The target is the peptidase M12B domain of human ADAMTS7 (A disintegrin and metalloproteinase with thrombospondin motifs 7).

Target sequence: KWVETLVVADAKMVEYHGQPQVESYVLTIMNMVAGLFHDPSIGNPIHITIVRLVLLEDEEEDLKITHHADNTLKSFCKWQKSINMKGDAHPLHHDTAILLTRKDLCAAMNRPCETLGLSHVAGMCQPHRSCSINEDTGLPLAFTVAHELGHSFGIQHDGSGNDCEPVGKRPFIMSPQLLYDAAPLTWSRCSRQYITRFLDRGWGLCLDDPP

Starting minibinder: MKIIKANDEEELKKFKKAAGKFIKLDGKPYYLIGIIEIKKGNKIQYEFFVSPLSEEEFEKLKKFYKKQ

All structures and effects below are computed predictions, and none has been confirmed by experiment.

## Candidate 1: I35K, I38Y, K39Y

All three mutations fall on the binder's third strand, which pairs with the target's backbone. I35 rests against target R52 and L92, I38 against target L55 and E57, and K39 forms a salt bridge with target E60.

The modelled interaction gets weaker, so the starting sequence remains the working design. The strand pairing survives and Y38 hydrogen-bonds to target E23, but Y39 loses the salt bridge and K35 puts a positive charge beside target R52. Poorer charge matching is a likely cause.

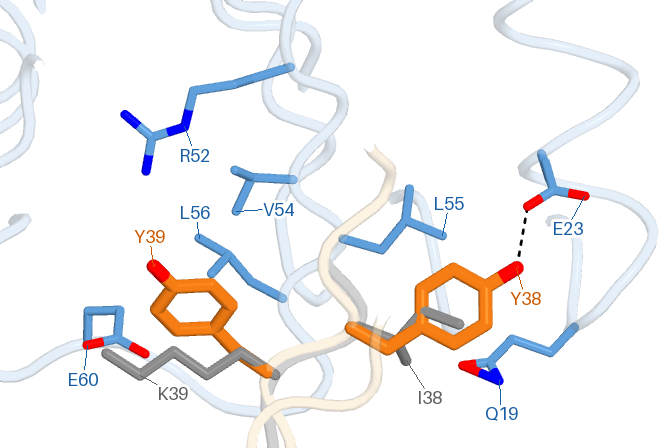
K39Y and I38Y with target Q19, E23, L56 and E60; old side chains are gray, new ones orange and target residues blue. Dashes in these pictures mark polar contacts in a single prediction; the text follows the consensus of the predictions, so the two can differ.

## Candidate 2: E9P, A19G, K21R, M49 in place of F49

Binder E9, in the first helix, and A19, in a loop, have no steady contacts. Loop residue K21 touches target P91, and F49, on the fourth strand, lies against target L27 and I50.

With E9P, A19G, K21R and F49M, the candidate is predicted to bind far more tightly and becomes the working design. R21 adds a salt bridge to target E4 and a hydrogen bond to the backbone of target P91, while M49 keeps only the I50 contact. Arginine's reach and extra hydrogen-bond donors may contribute, though no mutation is isolated.

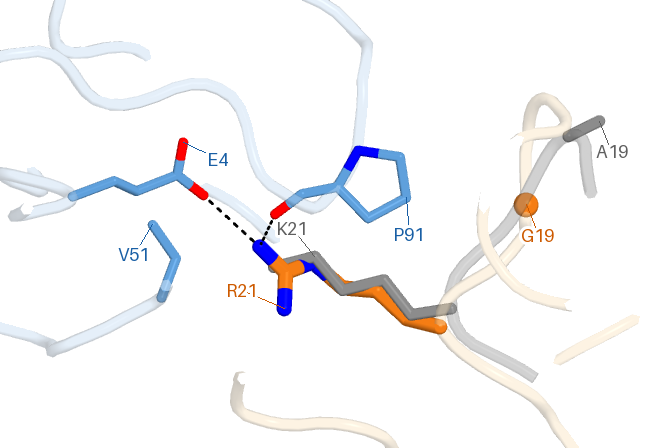
K21R and A19G with target E4, V51 and P91.

## Candidate 3: E37P, S51V, L61F, Y65F

Third-strand E37 forms a salt bridge with target R52 and backbone hydrogen bonds with target L53 and L55. Y65, in the second helix, bonds to the backbone of target P211. Binder S51 and L61 have no steady partners.

The set is expected to hurt badly and is dropped. The binder can no longer be placed on the target with confidence. Proline lacks the amide hydrogen needed for strand pairing, making E37P the main suspect.

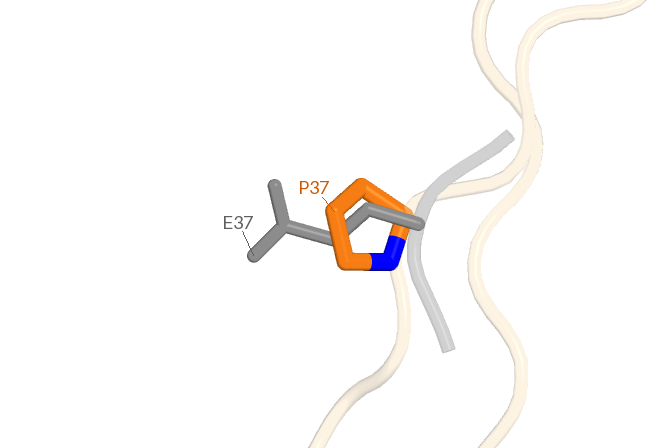
E37P, with the old binder overlaid on the new pose and no target residue near enough to draw.

## Candidate 4: Y31F, E47N

Y31, on the third strand, grazes target P211. E47, on the fourth, sits near the like charge of target E23.

Predicted binding weakens, and neither mutation is kept. F31 settles against P211 and N47 removes the like-charge pairing, but binder R21 loses its salt bridge and hydrogen bond. Such indirect losses may outweigh any local relief.

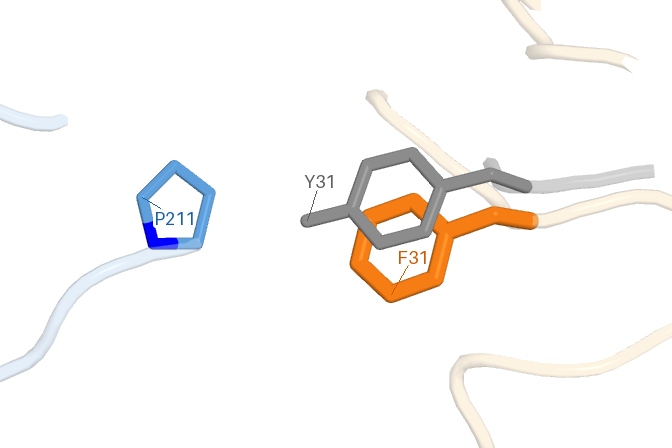
Y31F with target P211.

## Candidate 5: R21K, Y65F

Binder R21 engages target E4 and P91, and Y65 hydrogen-bonds to target P211.

These conservative changes are predicted to be harmful and are discarded. K21 keeps the E4 salt bridge, but the hydrogen bonds to the P91 and P211 backbones both disappear. Either loss could matter.

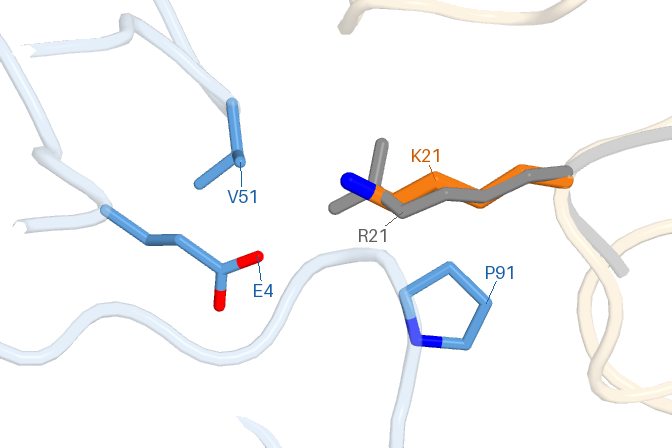
R21K with target E4, V51 and P91.

## Candidate 6: E37T, E47A, Y65F

In the working design, E37 pairs with target R52, E47 lies near target E23, and Y65 bonds to target P211.

The modelled interaction gets much weaker, and the working design stands. T37 preserves the backbone pairing without the salt bridge, A47 has no steady contact, and F65 touches P211 without a hydrogen bond. Losing the acid opposite R52 is plausibly a major cost.

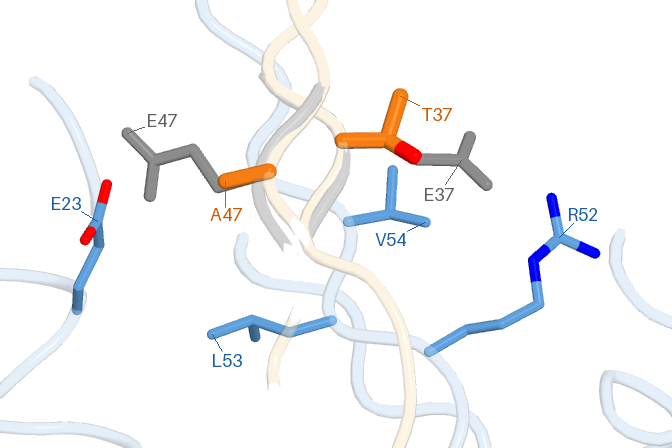
E37T and E47A with target E23, R52, L53 and V54.

## Candidate 7: G20Y, I38R, E47Y, M49F

Binder loop residue G20 brushes target P91. I38 contacts target L55 and E57, E47 neighbors target E23, and M49 touches target I50.

This combination is predicted to bind much more weakly and is set aside. R38 gains a salt bridge to target E23 and a hydrogen bond to target Q19, while F49 shifts to target L27 and both tyrosines make only glancing contact. Binder I36 loses its contacts with target E23 and L55, so the new polar bonds may come at the expense of strand packing.

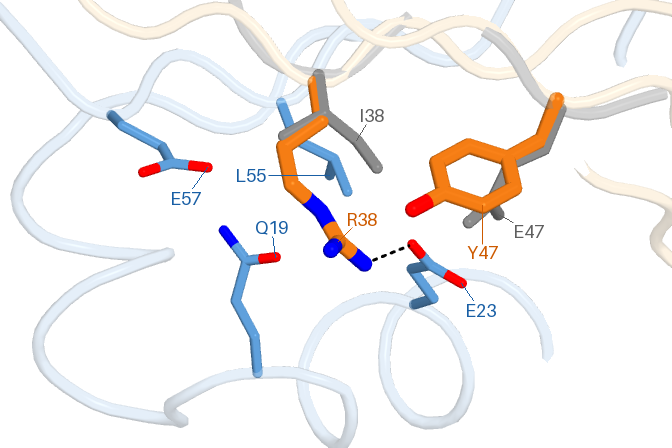
I38R and E47Y with target Q19, E23, L55 and E57.

## Candidate 8: I3Y, K16L, K39R, Y65I

First-strand I3 skims target E23 and L27, and first-helix K16 has no steady contact. K39 pairs with target E60, and Y65 bonds to target P211.

Together the mutations are expected to hurt, and none carries forward. Y3 hydrogen-bonds to E23 and L16 reaches target L92, but I65 loses P211. R39 keeps its salt bridge yet approaches positively charged target R52. That repulsion and the lost hydrogen bond may offset the gains.

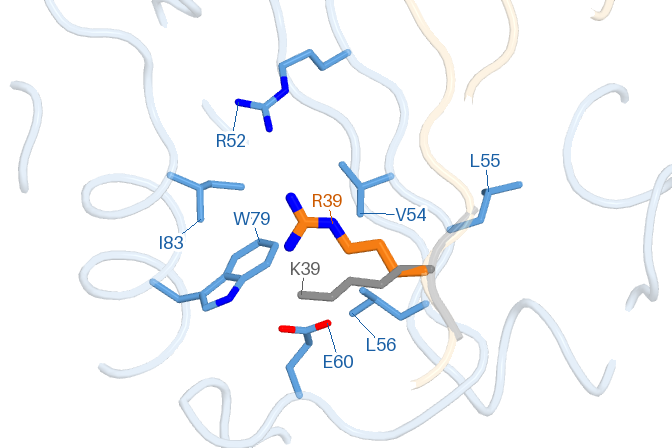
K39R with target R52, V54, L56 and E60.

## Candidate 9: G20Q, I36W

Binder G20 lies at the edge of target P91, while third-strand I36 nestles among target E23, L53 and L55.

The pair is predicted to be very harmful and is rejected. No reliable bound arrangement emerges, so there are no new contacts to read. Tryptophan may be too bulky to fit while the strands stay paired.

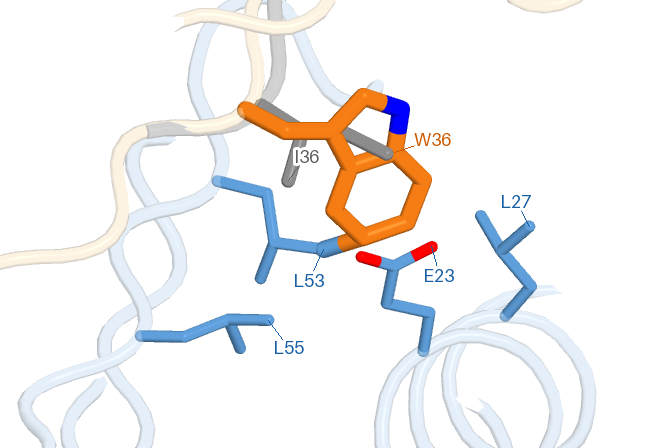
I36W with target E23, L27, L53 and L55.

## Candidate 10: K16L, K17E

Neither of these lysines in the binder's first helix makes steady contact with the target.

The modelled interaction gets stronger, and both mutations enter the working design. L16 meets target L92, E17 meets target H90, and binder I3 settles against target E23 and L27. Added packing on the target loop likely helps, enough to tolerate the loss of binder R21's salt bridge and hydrogen bond. K16L also appears in candidate 8, where its companions may mask a benefit.

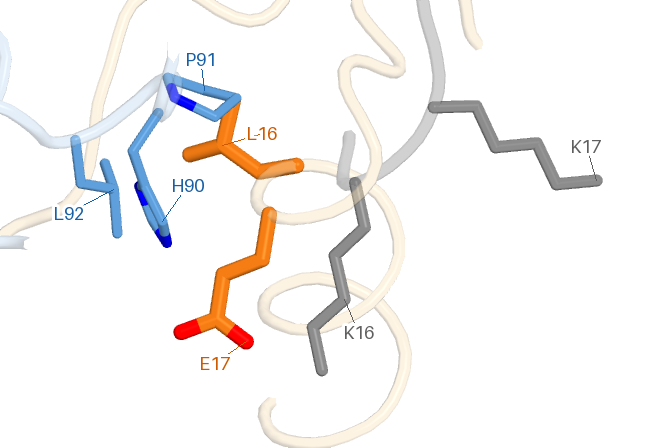
K17E and K16L with target H90, P91 and L92, the old binder overlaid on the new pose.

## Candidate 11: I38S, K40R

On the third strand, I38 touches target L55 and E57, and K40 also touches E57.

Predicted binding is essentially unchanged, so the working design stays. S38 trades its packing for a hydrogen bond to target Q19, and R40 retains the E57 contact. Position 38 apparently does not require a hydrophobic side chain.

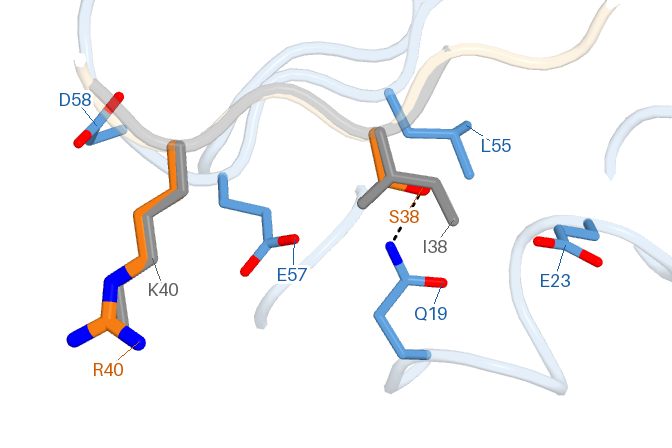
I38S and K40R with target Q19, L55 and E57.

## Candidate 12: I33F, M49F

Third-strand I33 only brushes target T49 and I50, and binder M49 rests on that same I50.

The two phenylalanines are expected to hurt and are not adopted. F33 remains peripheral, while F49 spreads across target L27, I50 and L53. Binder E17 loses target H90, but the contacts do not clearly explain the result.

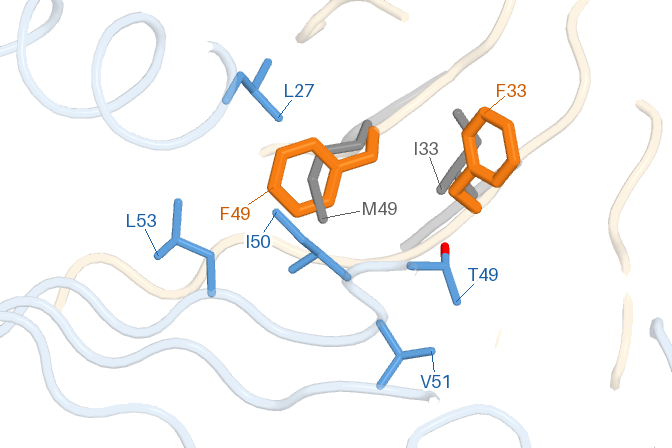
M49F and I33F with target L27, T49, I50, V51 and L53.

## Candidate 13: E37Y, G41N, Y65V

Binder E37 holds the salt bridge to target R52, loop residue G41 bonds through its backbone to target D58, and Y65 now only grazes target P211.

The modelled interaction weakens sharply, leaving the working design in place. N41 keeps the D58 bond, and V65 has no steady contact. Y37 lies against target R52 and V54 but supplies no negative charge, again pointing to the salt bridge.

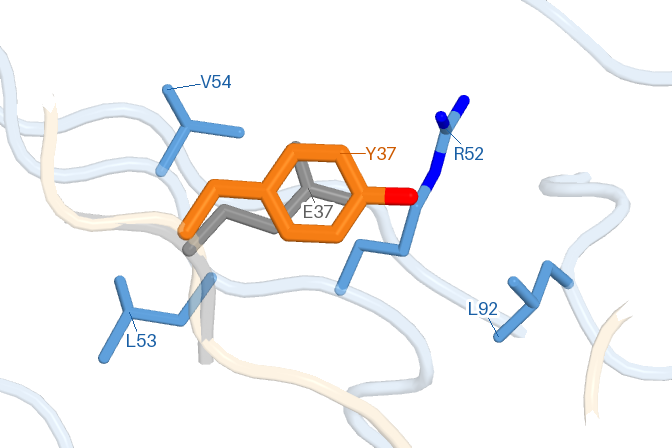
E37Y with target R52, L53, V54 and L92.

## Candidate 14: M1D, I33A, E37D

The binder's terminal M1 touches target L27, I33 skims target T49 and I50, and E37 pairs with target R52.

The changes are predicted to be harmless but offer no clear gain, and are not kept. D1 loses L27 and A33 stays marginal. D37 preserves both salt bridge and backbone pairing, suggesting that charge matters more than length here.

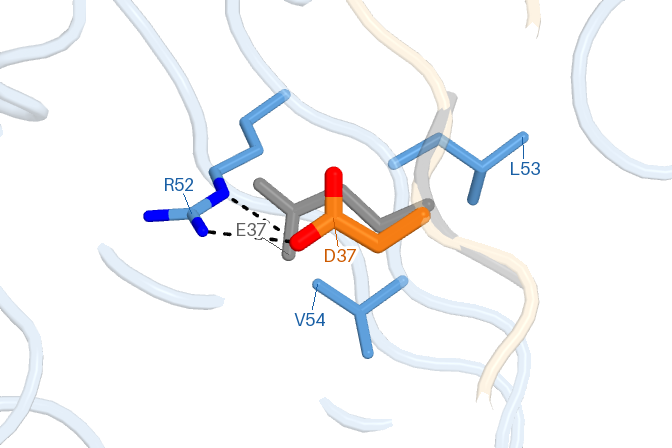
E37D with target R52, L53 and V54.

## Candidate 15: E17K, I35E, E37T

Binder E17 contacts target H90, I35 lies against target R52 and L92, and E37 bridges to R52.

Much weaker binding is predicted, and the candidate is dropped. K17 still touches H90, but T37 loses the salt bridge and its contact with target V54, and E35 forms no replacement bridge. An acid two positions along the strand seems unable to substitute.

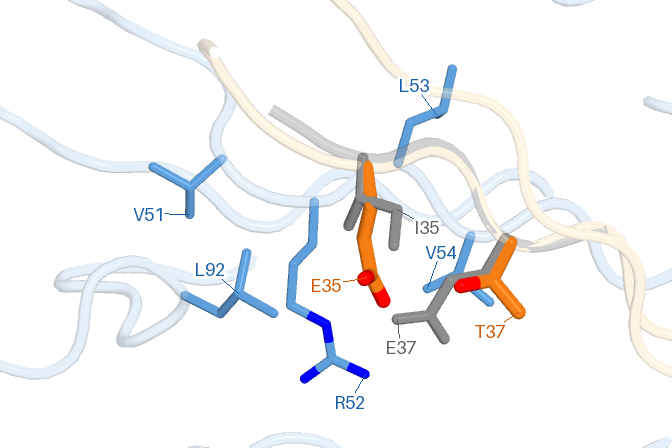
I35E and E37T with target R52, V54 and L92.

## Candidate 16: I33N, I35L, F64K

Binder I33 lightly touches target T49 and I50. I35 pairs with the backbone of target V51 and L53 and contacts target R52 and L92. Second-helix F64 has no steady partner.

The trio is predicted to be slightly helpful and joins the working design. L35 keeps the backbone bonds and L92 contact, N33 stays peripheral, and K64 makes no steady contact. Nothing in the contacts accounts for the small gain.

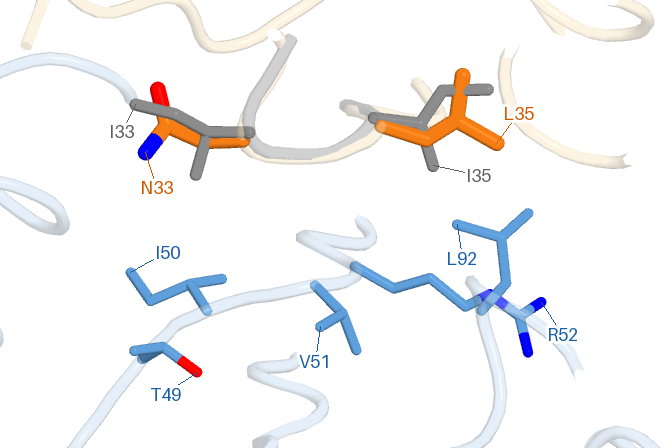
I35L and I33N with target I50, V51, R52 and L92.

## Candidate 17: E17K, M49F

Binder E17 rests against target H90, and M49 against target I50.

The modelled interaction stays about level, and the working design is retained. K17 moves to target L92 and F49 adds target L53, while binder M1 and I3 lose target L27. The gains and losses may cancel.

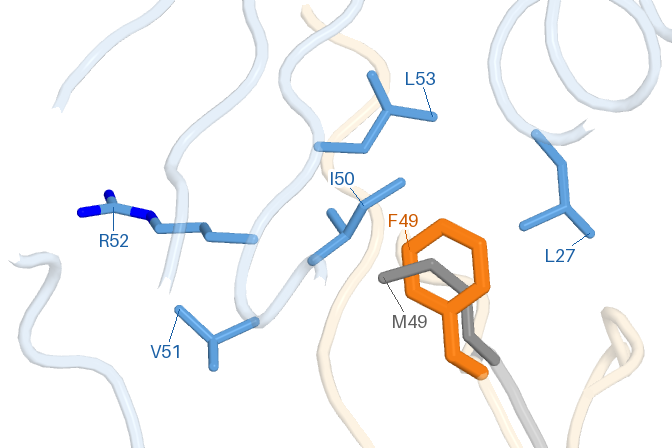
M49F with target L27, I50 and L53.

## The resulting design

Candidate 16 is the best overall, with a confidently modelled interface and much tighter predicted binding than the start. It carries E9P, K16L, K17E, A19G, K21R, I33N, I35L, F49M and F64K.

Final sequence: MKIIKANDPEELKKFLEAGGRFIKLDGKPYYLNGLIEIKKGNKIQYEFMVSPLSEEEFEKLKKKYKKQ

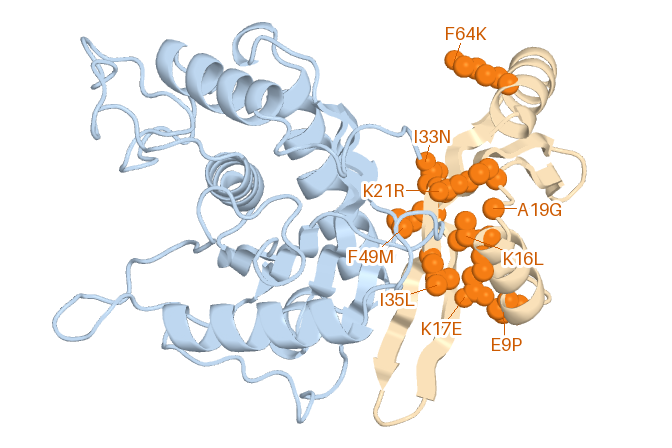
The whole final complex, with the target pale blue, the binder pale orange and side chains that differ from the start as orange spheres.

## What the predictions favor

The predictions favor a binder strand whose positions 35, 37 and 39 pair with the backbone of target V51, L53, L55 and E57. The clearest side-chain preference is an acid, glutamate or aspartate, at binder 37 opposite target R52. They also favor leucine or isoleucine at 35 against target L92, isoleucine at 36 against target L53, and lysine at 39 facing target E60. Since mutations always come in groups, each preference is an inference.

Around that strand, the favored binder has L16 and E17 against the target's H90–L92 loop and M49 on target I50. Binder R21 arrives with the large predicted gain, although its contacts do not persist. Positions 38 and 40 tolerate serine and arginine, respectively.

The changes to avoid, by these predictions, are proline in the pairing strand, tryptophan at binder 36, a charge at 35 and a neutral residue at 37. Every candidate that replaces binder E47 or Y65 also fares worse, as do those with tyrosine or arginine at 38. Extra contacts from larger side chains do not by themselves bring tighter predicted binding.